The target is a sigma-70 family RNA polymerase sigma factor from Clostridium, and the sequence shown may be only one of its domains. Proteins of this family help RNA polymerase find the start of genes.

Target sequence: MKIENNILEFDKLCSDAKSGNTDALKLIMEKLKPFIIKKSLNIHLKNYDIEDFISISNISLYKAIKCFDFKRKRNFFPYAIMTIKNNLNMEIRKASKNWMESSLDEHMEKGENVLLSSTERLMEDVFLNKQEVLELMKVLTLEEKNIILGVYYKNMSLADYARISKRDYKKCKNLKLKAIRKMRKFI

The binder is a small protein of two helices joined by a loop.

Starting binder sequence: PPPPPRPRRAFELFQEFRRALQLRDKLFYSLRSGSDNSPAARKRFEEADARFRAAAKEFEKAAEEILR

A model of the two together, with the target as the first chain:
């Protein structure tokens, strides 16, 4: 099992990213993208879309990289995951005053004293997200897959995607929304 | 009840941050390979690096506004 090596790899990547190494920063973001996408697909809030949760998650990750204190007795990976989850839960609480407290309290109680076995299980769950997202992508048509990849993996604006692919913007928007709906159906 | 705030601007800032980072790195590795070491190639990298730093600042500002 390579989980302990991956946990230590995240610590090194965080240290390098804090020092300005842009390759390390990109690699952290790429490694956690499946978790972020899977988590964002699982959250349903009125007047929010998946991009809201992707944004909160990536902002949380970036801030976690900048704020992580190596002098504390913990690893970066569980800190980053907890930070993302807590900030998503805070946004859900702002939108729905009835939901939040039990889920947040459960994770916060474990944050500073996360056991190694709990971290290993968390890492396994996060690694499964990559395969789970790949499986979800299989339900999409080629057109749907290309839009999802352009916008969420290649970071194209939908307007640029539509212009480059010579497609109508509104049709691209509707197809993107359809793709997201299909993926959410099979979670 | 009023609709909750939406961080759509934050997603556009995230996308620009990622695009600027990718462009900066592409130009960086082009210089390091030695295929184009001209003053013009260095200027293009410096402009891309400045774009990346500006995008990072805007992304960080969004973090402060959303996560306060």
């Amino acid at each position: 099992m390579k989980i302990e090596n991956n946990i230590l790899e995240f610590d090194k990547l965080c240290s390098d990213a804090k020092s300005g190494n842009t390759d390390a920063l990109k690699l952290i973001m790429e490694k956690l993208k499946p978790f972020i996408i899977k988590k964002s697909l699982n959250i349903h809030l009125k007047n929010y879309d998946i991009e809201d949760f992707i944004s909160i998650s990536n902002i949380s990750l970036y801030k976690a990289i900048k704020c992580f204190d190596f002098k504390r007795k913990r690893n970066f990976f569980p800190y980053a995951i907890m930070t993302i989850k807590n900030n998503l839960n805070m946004e859900i609480r702002k939108a729905s005053k009835n939901w939040m407290e039990s889920s947040l309290d459960e994770h916060m109680e474990k944050g500073e004293n996360v056991l190694l076995s709990s971290t290993e299980r968390l890492m396994e769950d996060v690694f499964l997200n990559k395969q789970e997202v790949l499986e979800l992508m299989k339900v999409l048509t080629l057109e749907e897959k290309n839009i999802i990849l352009g916008v969420y993996y290649k970071n194209m604006s939908l307007a640029d995607y539509a212009r480059i692919s010579k497609r109508d913007y509104k049709k691209c928007k509707n197809l993107k929304l359809k793709a997201i709906r299909k993926m959410r159906k099979f979670i | 009840p009023p609709p909750p705030p939406r961080p759509r601007r934050a997603f556009e800032l995230f996308q620009e941050f990622r695009r600027a980072l990718q462009l900066r790195d592409k130009l960086f590795y082009s210089l390091r390979s030695g295929s184009d070491n001209s003053p013009a190639a260095r200027k293009r990298f410096e402009e891309a690096d400045a774009r990346f730093r500006a995008a990072a600042k805007e992304f960080e500002k969004a973090a402060e506004e959303i996560l306060r």

The site is mostly helical. Its greasy part includes the target's L25, M29, I54, I56, I59 and Y62. Acidic residues D49, E51 and D52 cluster at one end, while D23, E30, K26 and K66 put charges of both signs elsewhere. A loop around the target's N155 adds polar backbone.

At the start, the binder's helix 1 does most of the work: F11, F14, F17 and L21 pack on the target, R8 pairs with D49, and Q15 and R19 hydrogen-bond to the target's backbone. Helix 2 adds F59, A63 and L67 against the greasy part.

Each design below changes the template, meaning the best design so far, which at first is the starting binder. Both the structures and the changes in binding are computer predictions; nothing here has been measured.

Position 6

Might the design with R to M at position 6, near the start of helix 1, be expected to bind the target more poorly?

Prediction: No; binding should be similar, and the template stays as it is.

In the template, R6 hydrogen-bonds to the backbone of the target's N47. M6 has no polar group to replace that bond and finds no lasting partner on the target. Since the prediction hardly moves, the bond probably contributes little.

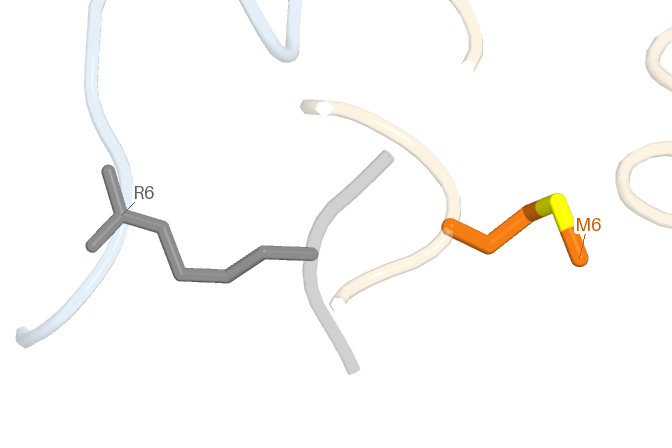
Close-up of R6M, with the old binder laid onto the new pose, the old side chain gray and the new one orange; no target residue, which would be blue, is close enough to be drawn. Only one of the repeated predictions is pictured each time, with dashes for its possible hydrogen bonds; the description keeps to bonds found in a majority of the models.

Position 17

I'd welcome your opinion: does F to I at position 17, in the middle of helix 1, push the binder's affinity up or down?

Prediction: Down, and by a large margin. The template is kept.

F17 packs on the target's M29 and Y62. With I17, the model no longer settles on a dependable placement, so there are no new contacts to read. A likely reason is that isoleucine is smaller and lacks the flat aromatic ring that fills this greasy spot.

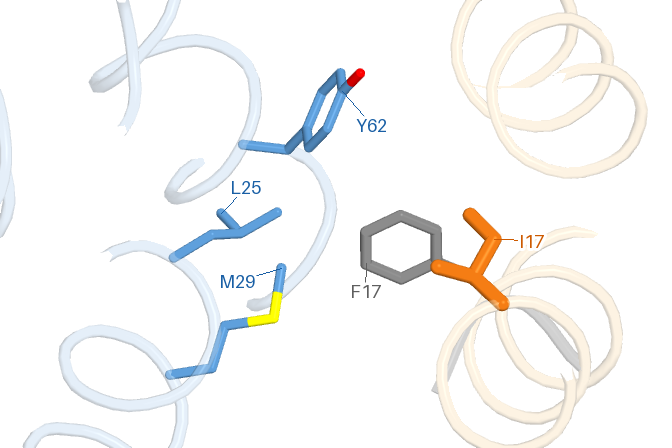
Close-up of F17I with the target's L25, M29 and Y62.

Positions 19, 52 and 63

Do three swaps together, R to D at position 19 in helix 1 and F to L at 52 and A to L at 63 in helix 2, represent an improvement in binding?

Prediction: No, a large regression. None of the three is carried forward.

In the template, R19 packs on the target's N155 and hydrogen-bonds to its backbone, F52 packs on T22, and A63 packs on I59. The variant has no trustworthy pose. The swaps reverse a charge, remove a ring and enlarge a small residue, but the result cannot say which of these matters.

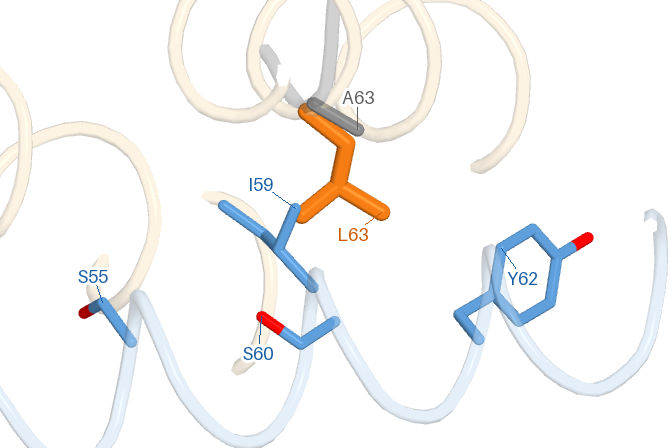
Close-up of A63L, with the variant laid onto the earlier design's pose, and the target's S55, I59, S60 and Y62.

Position 21, with phenylalanine

Is L to F at position 21 of helix 1 something I'd regret ordering, binding-wise?

Prediction: Probably; binding gets much worse, and the template keeps L21.

L21 packs on the target's T22, L25 and K26. Once F21 replaces it, the predicted binding position becomes unreliable. Both residues are greasy, so lost greasiness is an unlikely cause; the bulkier, rigid ring may simply not fit.

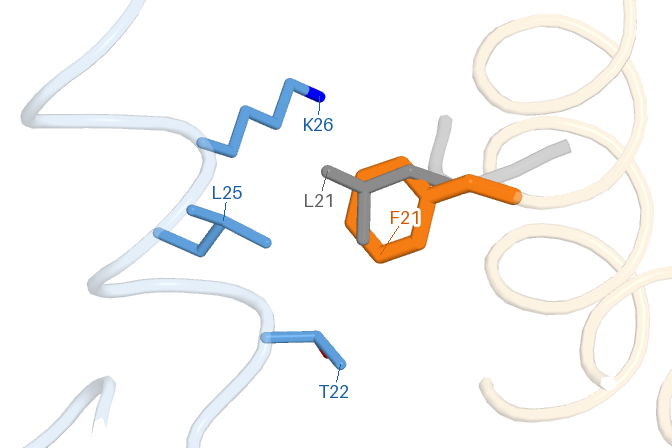
Close-up of L21F with the target's T22, L25 and K26.

Position 7

Tighter or looser binding after P to L at position 7, early in helix 1?

Prediction: Tighter. L7 joins the template.

P7 packs on the target's D52 and I56. L7 keeps both, adds E91, and makes a hydrogen bond from its own backbone to S55. Leucine's longer greasy side chain and its backbone N–H, which proline lacks, plausibly account for the gain. It outweighs some losses, including R6's bond to N47 and R24's to T22.

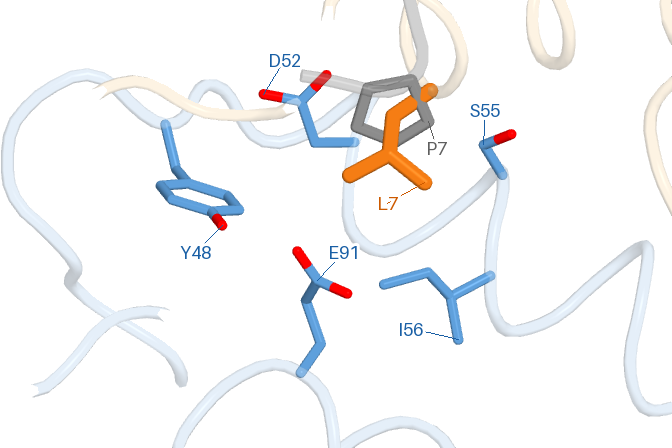
Close-up of P7L with the target's Y48, D52, S55, I56 and E91.

Position 66

Does I to L at position 66, near the end of helix 2, render the binder less effective at binding the target?

Prediction: Yes, less effective. I66 stays in the template.

Both I66 and L66 pack on the target's I59, and the binder's P3 even gains a contact with D52. The two side chains are equally greasy and differ only in where they branch. The contacts do not explain the drop.

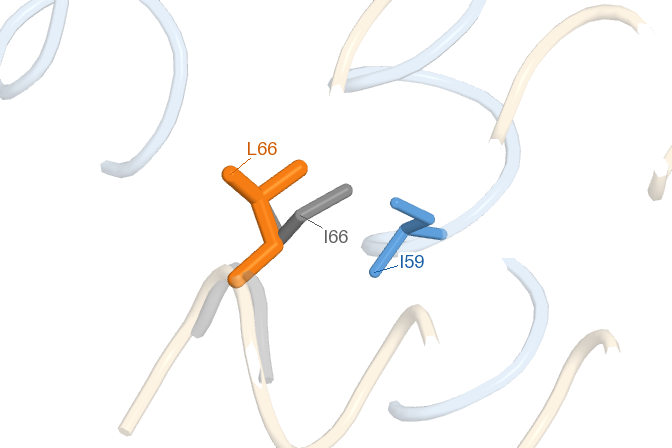
Close-up of I66L with the target's I59.

Position 18

Might the design with R to Y at position 18 of helix 1 be expected to bind more poorly?

Prediction: No; it should bind better. Y18 enters the template.

R18 forms a salt bridge with the target's E30 but also sits near K33, which carries the same charge. Y18 gives up the salt bridge and packs on K26, M29 and N155. Removing a positive charge from beside K33 may help, as may the broad ring. The gain comes despite the loss of backbone bonds from Q15 to V151 and from R19 to N155.

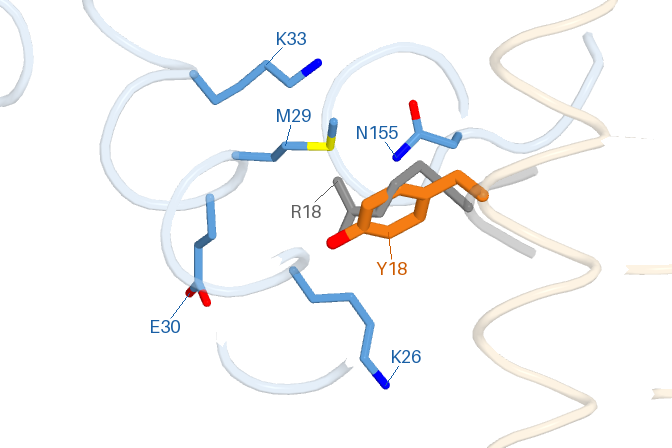
Close-up of R18Y with the target's K26, M29, E30, K33 and N155.

Position 14, with asparagine

Your opinion again: does F to N at position 14, mid-helix 1, push the affinity up or down?

Prediction: Down. The template keeps F14.

F14 packs on the target's M29 and N58. N14 stays on N58 and hydrogen-bonds to it, but no longer touches M29. Asparagine is small and polar, so it probably cannot replace the greasy contact, and the new bond does not make up for it.

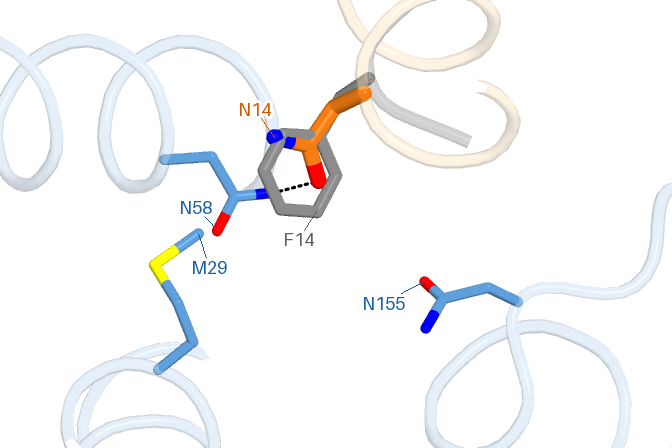
Close-up of F14N with the target's M29, N58 and N155.

Positions 3, 14 and 59

Do P to R at position 3, in the leading loop, F to Y at 14 in helix 1 and F to Y at 59 in helix 2 together represent an improvement?

Prediction: No; binding is neither better nor worse. The template is unchanged.

P3 packs on the target's N47 and Y48, whereas R3 forms salt bridges with E51 and D52. Y14 keeps M29 and N58 and adds N155; Y59 keeps I59 and Y62 and gains hydrogen bonds to the backbone of N58 and I59. Meanwhile the binder's R8 loses its salt bridges with D49 and D52. These gains and losses may cancel, though the swaps cannot be judged singly.

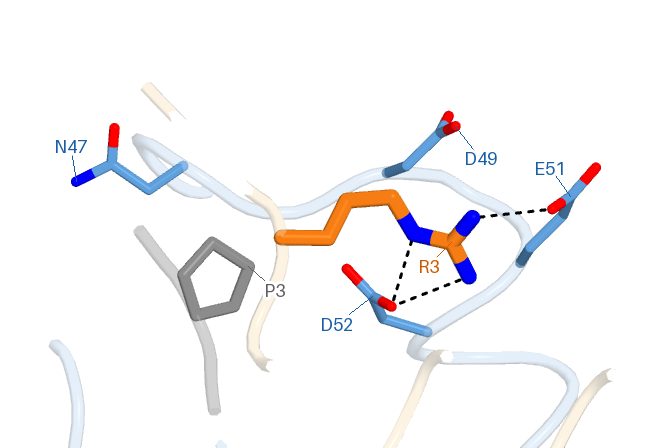
Close-up of P3R, with the old binder laid onto the new pose, and the target's N47, D49, E51 and D52.

Position 21, with tyrosine

Is L to Y at position 21 something I'd regret ordering?

Prediction: Probably; binding gets much worse. L21 remains in the template.

L21 now packs on the target's T22 and K26. Y21 keeps both and adds D23, with hydrogen bonds to D23 and to the backbone of T22. On contacts alone it looks richer, so they do not explain the result. As with F21, a bulky ring may be poorly accommodated here.

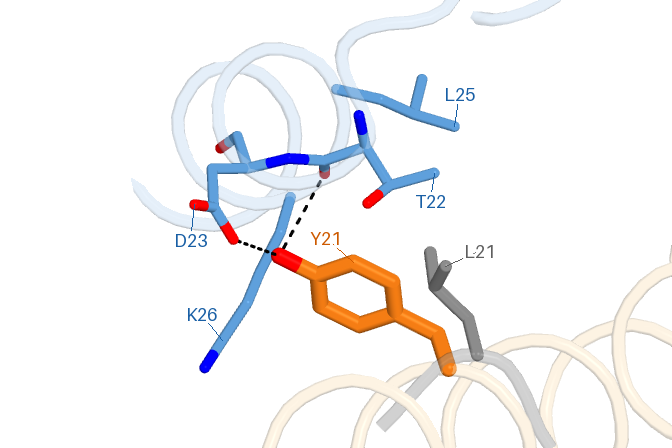
Close-up of L21Y with the target's T22, D23, L25 and K26.

Positions 18, 21 and 29

Tighter or looser binding after Y to M at position 18, L to A at 21 and Y to H at 29, all in helix 1?

Prediction: Tighter. All three swaps join the template.

M18 keeps the target's K26 and N155 but drops M29. A21 keeps only K26, and H29 loses Y29's contact and hydrogen bond with D23. Nearby, the binder's F17 turns from Y62 to T22 and L25. The smaller side chain at 21 may make room for that shift, but no single swap can be given the credit.

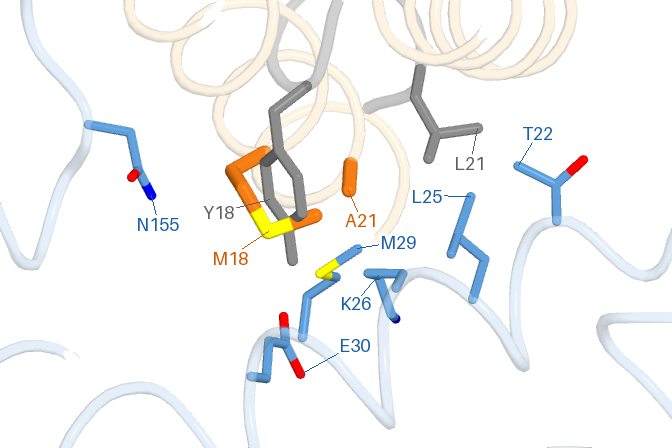
Close-up of Y18M and L21A with the target's T22, L25, K26, M29, E30 and N155.

Position 8

Does R to K at position 8, early in helix 1, render the binder less effective?

Prediction: No; equally effective. The template keeps R8.

R8 forms salt bridges with the target's D49 and D52, and K8 forms both as well, packing on E51 instead of D52. Either positive charge seems to satisfy this acidic corner.

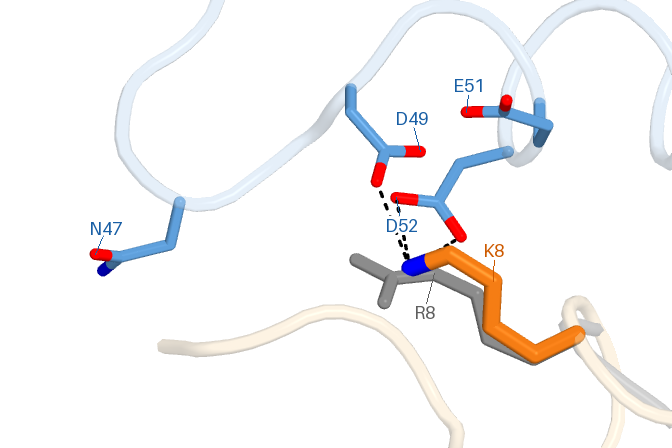
Close-up of R8K with the target's N47, D49, E51 and D52.

Position 1

Might the design with P to M at position 1, the very start of the leading loop, be expected to bind more poorly?

Prediction: No; binding should be similar. P1 stays.

P1 packs on the target's A95. M1 makes only fleeting contact with A95, Y48 and K94. Although methionine is longer and greasy, it gains no firm hold, and this edge of the interface probably matters little.

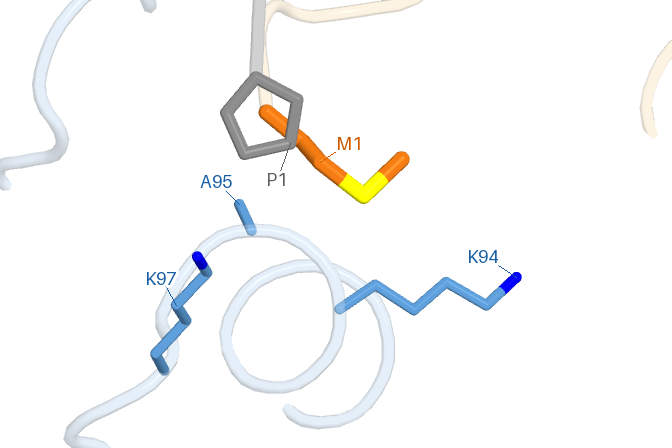
Close-up of P1M with the target's K94, A95 and K97.

Position 14, with tyrosine

Up or down: what would you say F to Y at position 14 does to the affinity, as the only swap?

Prediction: Neither direction, it seems. The template keeps F14.

Y14 packs on the target's M29 and N58, just as F14 does. The aromatic ring is retained, which probably matters more than the added hydroxyl.

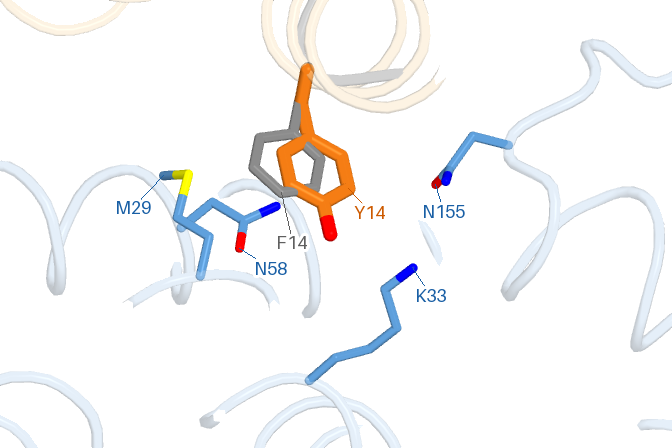
Close-up of F14Y with the target's M29, K33, N58 and N155.

Position 63

Does A to G at position 63 of helix 2 represent an improvement?

Prediction: No, a regression. A63 is retained.

A63 packs on the target's I59 and Y62. G63 only grazes I59 and loses Y62, and the distant P1 also lets go of A95. Glycine has no side chain to pack, which likely explains the loss.

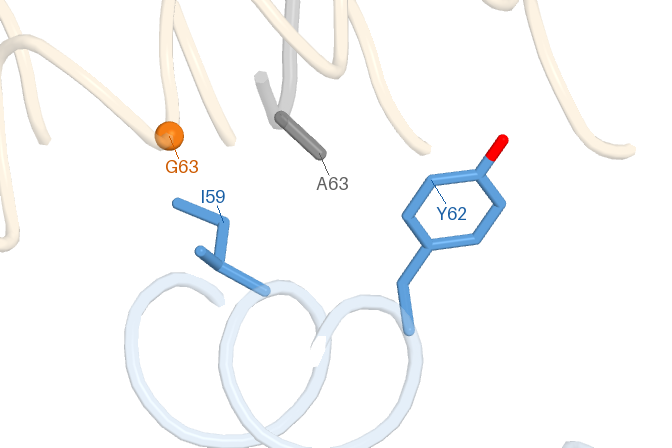
Close-up of A63G with the target's I59 and Y62.

The overall best

The best design is the template after the combined swaps at 18, 21 and 29. It differs from the start by P7L, R18M, L21A and Y29H, and is predicted to bind far better.

Final binder sequence: PPPPPRLRRAFELFQEFMRAAQLRDKLFHSLRSGSDNSPAARKRFEEADARFRAAAKEFEKAAEEILR

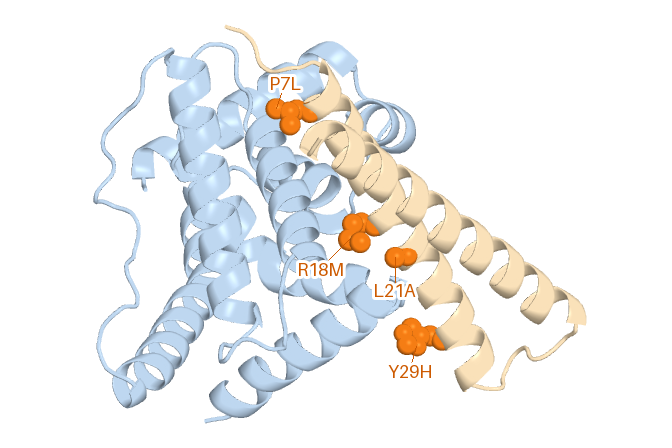
The whole final complex, with the target pale blue, the binder pale orange and the side chains that differ from the start as orange spheres.

What this target wants from a binder

The predictions favor a helix 1 that lays greasy side chains along the target's helices. Position 7 favors leucine over proline, beside the target's I56 and S55. Position 14 wants an aromatic ring against M29 and N58: phenylalanine and tyrosine do equally well, asparagine worse. Position 17 favors phenylalanine and does not accept isoleucine.

Position 18 favors an uncharged side chain near the target's K26 and K33. Tyrosine beats arginine there; methionine is in the best design, but it arrived with other swaps. At 21, avoid aromatic rings. Alanine suits the best design, though its own effect, like that of histidine at 29, is not isolated.

Position 8 needs a positive charge facing D49 and D52, and arginine or lysine will do. In helix 2, alanine at 63 is favored over glycine; leucine there was tried only within a failing trio, so its effect is open. Isoleucine at 66 is favored over leucine, for reasons the contacts do not show.

Positions 1 and 6 appear tolerant and are poor places to seek large gains. Across the site, an added hydrogen bond or salt bridge is no promise of better predicted binding, particularly if it costs a good fit or an existing contact.